Q: The target is the copper chaperone CopZ from Halobacteroidaceae: MRTETFEVKGMSCQHCKAAVKSALENVKGVEEARVNLEMGKVEVKFNKDESKLDKLKDEVRAAGYEVS

The starting binder is this nanobody, numbered sequentially along its chain: QVKLEESGGGLVQAGGSLRLSCAASERTPSLSQMAWFRQAPGAEREFVAVIIWSDGRTYYADSVKGRFTISRDNAKVTVYLQMNNLKREDTAVYFCAVALRVRRGGELGHDEYWGQGTQVTVSS

A: All structures here are modeled, and every verdict on binding is a prediction drawn from a computed interface, not a measurement.

Q: With the starting nanobody as the reference, what about R to K at position 57 and V to P at 98?

A: The mutant scores below the reference and cannot be placed reliably. R57, in CDR2, forms a salt bridge with target E59, while V98, in CDR3, only grazes target H15. Lysine's shorter reach or proline's constrained backbone could be responsible.

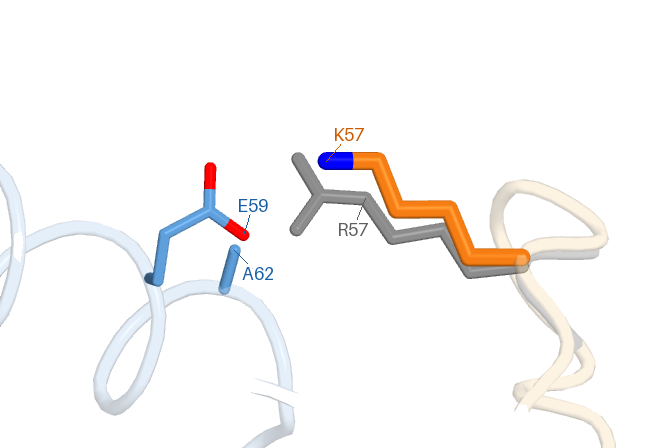
R to K at 57, overlaid on the reference pose near target E59 and A62, with the old side chain gray, the new orange and target residues blue. These views use one predicted model apiece and draw its polar contacts as dashes; some don't hold up in repeat predictions, and the text doesn't count them.

Q: And R to F at 57, alone?

A: That is a predicted loss, with no dependable pose. Phenylalanine has no charge to pair with target E59, which suggests the salt bridge helps hold this design.

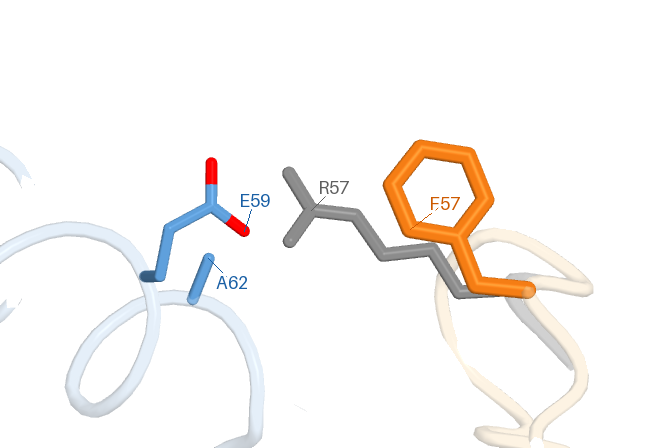
R to F at 57, near target E59 and A62.

Q: What about I to W at 52 with Y to L at 59?

A: The pair is expected to hurt. In the reference, CDR2's I52 rests on target A63, and its Y59 covers target S22, A23 and N26. The mutant's placement is uncertain, so crowding by tryptophan or lost aromatic packing are only guesses.

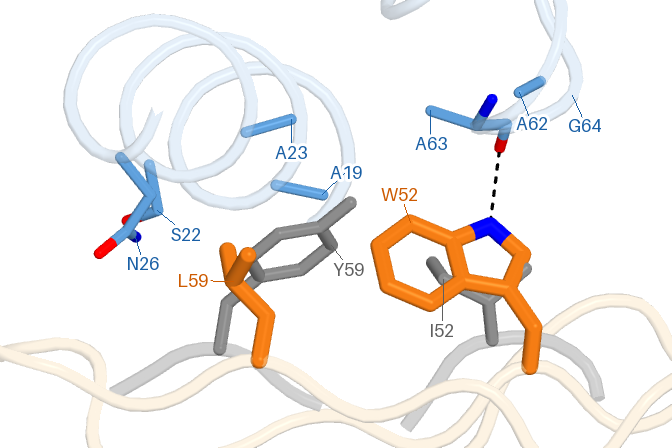
I to W at 52 and Y to L at 59, near target S22, A23, N26 and A63.

Q: V to S at 98 with L to I at 108?

A: This comes out behind in the prediction, without a trustworthy pose. CDR3's L108 lies against target G10 and E66. Isoleucine branches nearer the backbone and may fit differently, but the two swaps cannot be separated here.

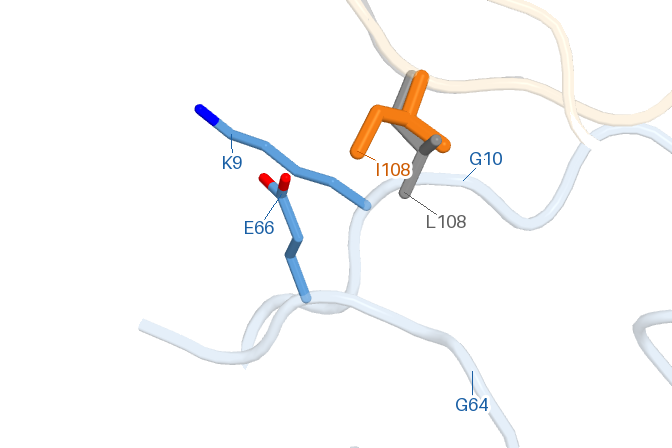
L to I at 108, near target G10 and E66.

Q: How does Q to N at 33, in CDR1, fare?

A: The prediction is about level, so the reference stays. Q33 hydrogen-bonds to target Y65, whereas the shorter asparagine bonds to and presses against target H15, which binder A35 now also touches. One polar contact seems to replace another.

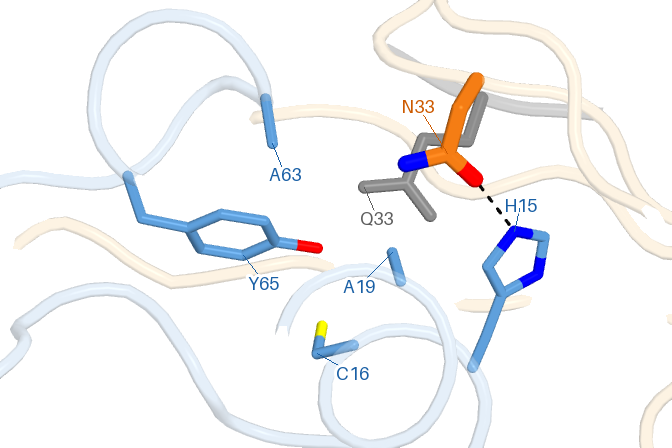
Q to N at 33, near target H15 and Y65.

Q: R to L at 103 with E to R at 112?

A: The mutant scores below the reference and finds no convincing pose. In CDR3, R103 pairs with target E66, while E112 touches target C13 and H15 and hydrogen-bonds to the Q14 backbone. Removing one charge and reversing another could disrupt either site.

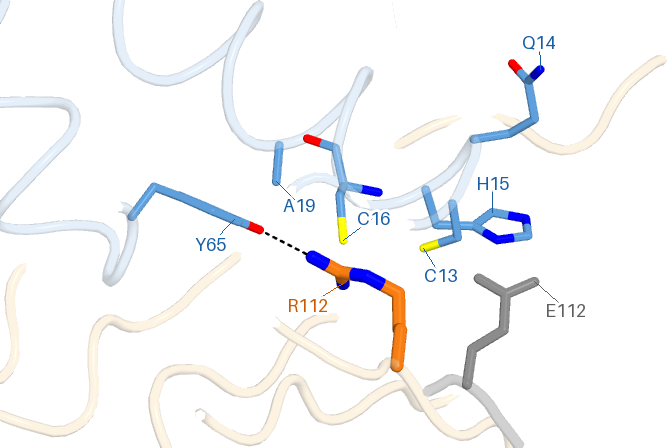
E to R at 112, near target C13, Q14 and H15.

Q: I to W at 52 again, with H to Q at 110?

A: A predicted loss follows, and the pose is unresolved. CDR3's H110 hydrogen-bonds to target G10's backbone, bonds through its own backbone to target S12, and nestles against C16 and Y65. Glutamine lacks its flat ring, though W52 may be at fault.

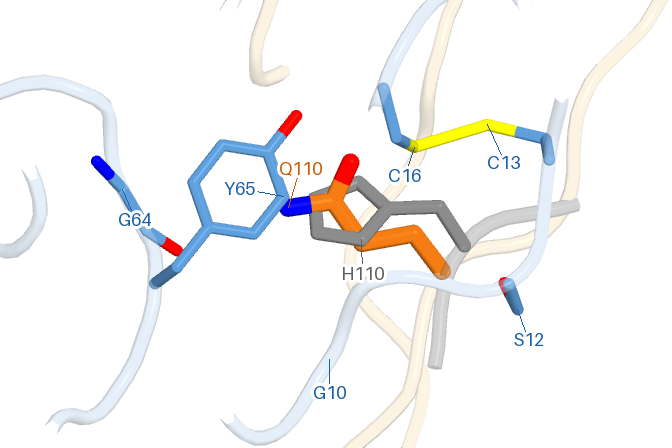
H to Q at 110, near target G10, S12, C16 and Y65.

Q: R to M at 101 with H to Y at 110?

A: These are expected to hurt, and no reliable placement emerges. CDR3's R101 only brushes target G64, so the well-connected H110 is the likelier sensitive site. Tyrosine may be too large there, although neither swap is isolated.

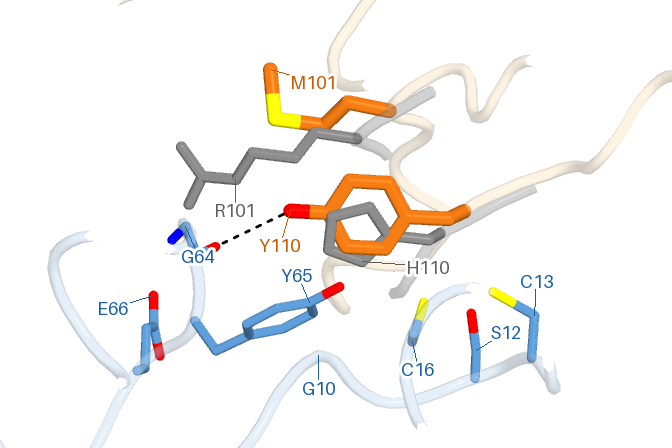
R to M at 101 and H to Y at 110, near target G10, C16, G64 and Y65.

Q: What about R to K at 101 alone?

A: The predicted result is unchanged, and the swap is not kept. Lysine sits more closely on target G64, and binder F37 gains contact with target A18. Another long, positive side chain appears acceptable.

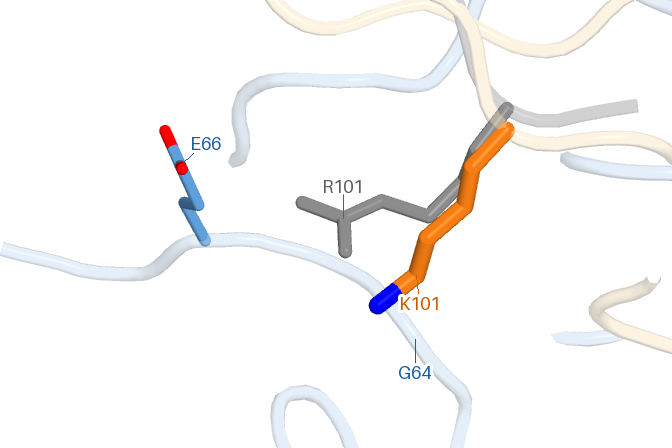
R to K at 101, near target G64 and E66.

Q: V to S at 98 with R to H at 103?

A: The mutant comes out behind in the prediction, with its position in doubt. Histidine is shorter and mostly uncharged, a poor substitute in R103's salt bridge to target E66, but S98 could also contribute.

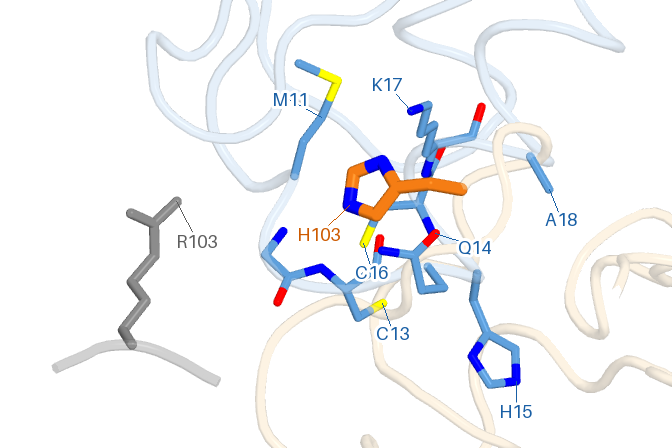
R to H at 103, overlaid on the reference pose, with target M11 through A18 drawn.

Q: G to L at 109 with E to W at 112?

A: This scores below the reference and yields no credible pose. CDR3's G109 skims target G10 and S12. Both swaps add bulk, and tryptophan lacks the carboxylate that probably holds target Q14's backbone.

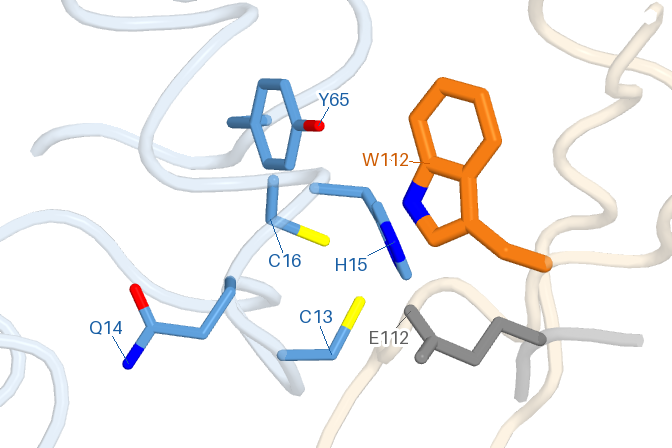
E to W at 112, near target C13, Q14 and H15.

Q: V to A at 98?

A: It makes little predicted difference, so valine stays. Both side chains only graze target H15, suggesting little direct role in the interface.

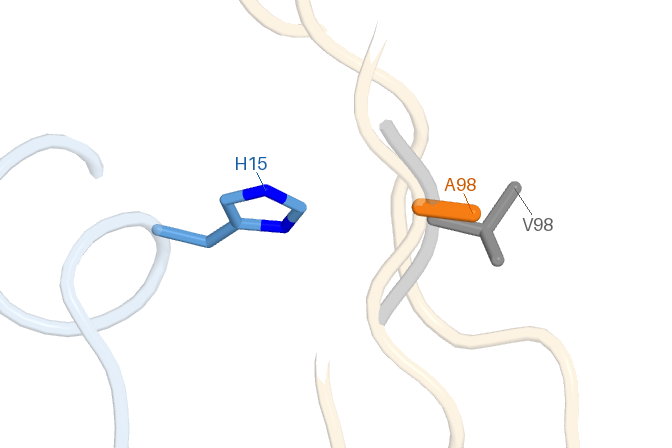
V to A at 98, near target H15.

Q: D to S at 55 with G to Y at 109?

A: This is a predicted gain and becomes the reference. CDR2's D55 brushes target A62, while serine makes no lasting contact. Y109, like glycine, only skims target G10 and S12. The contacts don't explain the gain, and neither swap can be credited alone.

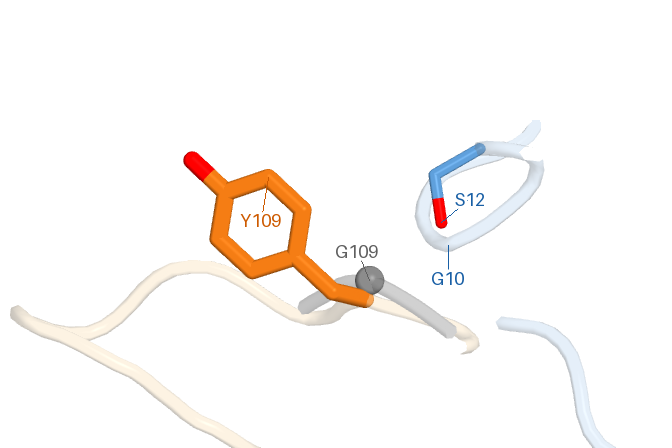
G to Y at 109, near target G10 and S12.

Q: Y to W at 59 with A to V at 99?

A: The pair is expected to hurt, leaving no dependable pose. Binder Y59 lies along the target helix at S22, A23 and N26, and CDR3's A99 sits against target H15. Either replacement might fit poorly.

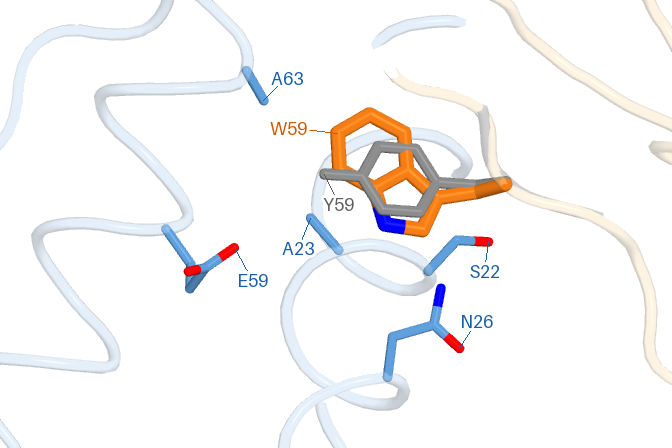
Y to W at 59, near target S22, A23 and N26.

Q: R to Y at 101?

A: It comes out behind in the prediction. In the current reference, R101 lies against target G64 and hydrogen-bonds to its backbone, which tyrosine hardly reaches. Binder Y59 also loses target N26, and new contacts with target A19, A62 and A63 apparently don't compensate.

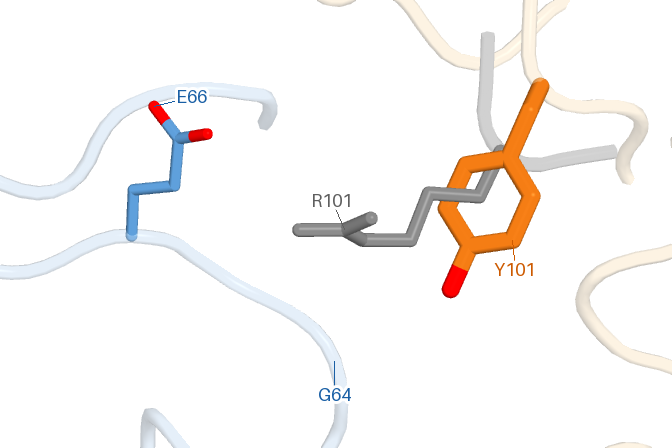
R to Y at 101, near target G64 and E66.

Q: Y to S at 59?

A: The prediction is roughly even, so tyrosine stays. Serine gives up target A23 but keeps S22 and hydrogen-bonds to N26. Binder F47, I52 and K65 gain contacts with target S22, A63 and N26, respectively, perhaps offsetting the missing ring.

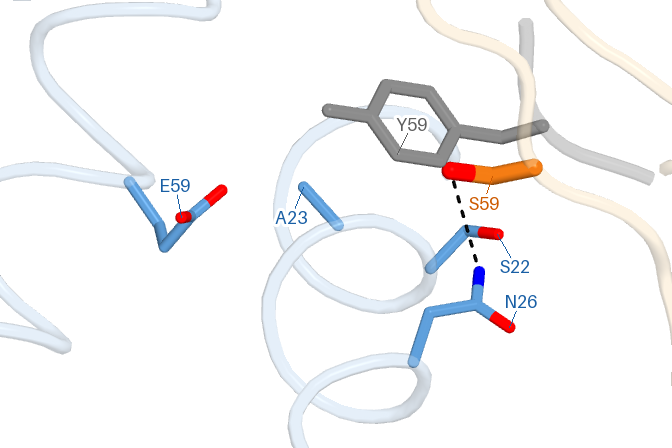
Y to S at 59, near target S22, A23 and N26.

Q: A to S at 97, in CDR3?

A: The mutant scores above the reference and replaces it. Alanine simply rests against target H15, while serine hydrogen-bonds to it, plausibly satisfying the polar ring with little added bulk. Binder F37 shifts from target H15 to A18, and binder F47 and I52 gain target S22 and A63.

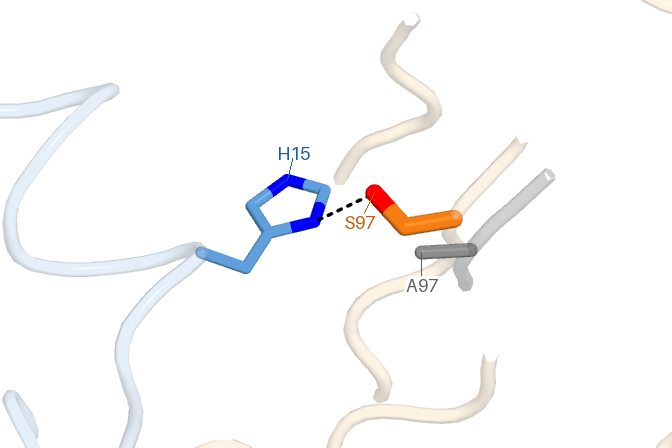
A to S at 97, near target H15.

Q: V to S at 98 with A to T at 99?

A: Together they bring a predicted gain and are kept. S98 still only grazes target H15, T99 lies against it as alanine did, and binder F37 regains it. Closer packing around that histidine may help, though neither swap is isolated. S98's presence here also casts suspicion on its earlier partners, I108 and H103.

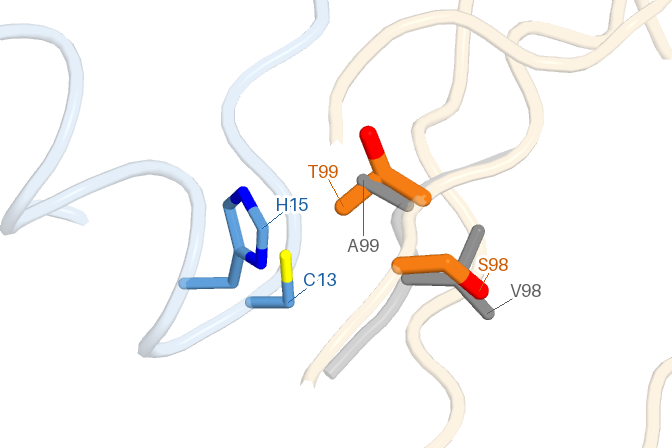
V to S at 98 and A to T at 99, near target C13 and H15.

Q: Which design is best overall?

A: That last mutant, carrying S55, S97, S98, T99 and Y109. It scores far above the start, with a confidently modeled interface: QVKLEESGGGLVQAGGSLRLSCAASERTPSLSQMAWFRQAPGAEREFVAVIIWSSGRTYYADSVKGRFTISRDNAKVTVYLQMNNLKREDTAVYFCSSTLRVRRGGELYHDEYWGQGTQVTVSS

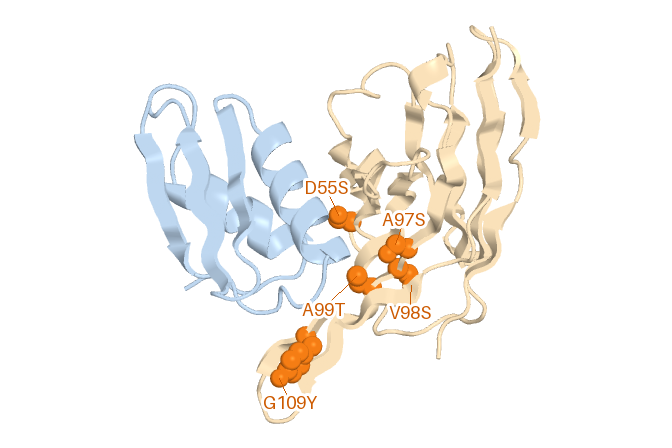
The final complex, with the target pale blue, the binder pale orange and the changed side chains as orange spheres.

Q: What does this target want from a binder?

A: The predictions favor surrounding target H15 with hydrogen-bonding partners, binder Q33 and S97, and packing from T99 and framework F37. Binder F47 and I52 supply hydrophobic cover for target A18, S22 and A63. Binder Y59 spans target S22 to N26 and bonds to E59, although serine is tolerated there. The early salt bridge from binder R57 is no longer among the final contacts.

Along the target's loops, the predictions favor a long, positive side chain at binder 101 for target G64, and R103 for target E66. They also favor retaining binder L108, H110 and E112, which grip the target around G10 to C16, though evidence for keeping 103, 108, 110 and 112 comes only from paired swaps.

Avoid phenylalanine at binder 57 and tyrosine at 101, each a predicted loss alone. More tentatively, avoid proline at 98 and tryptophan at 52, 59 or 112.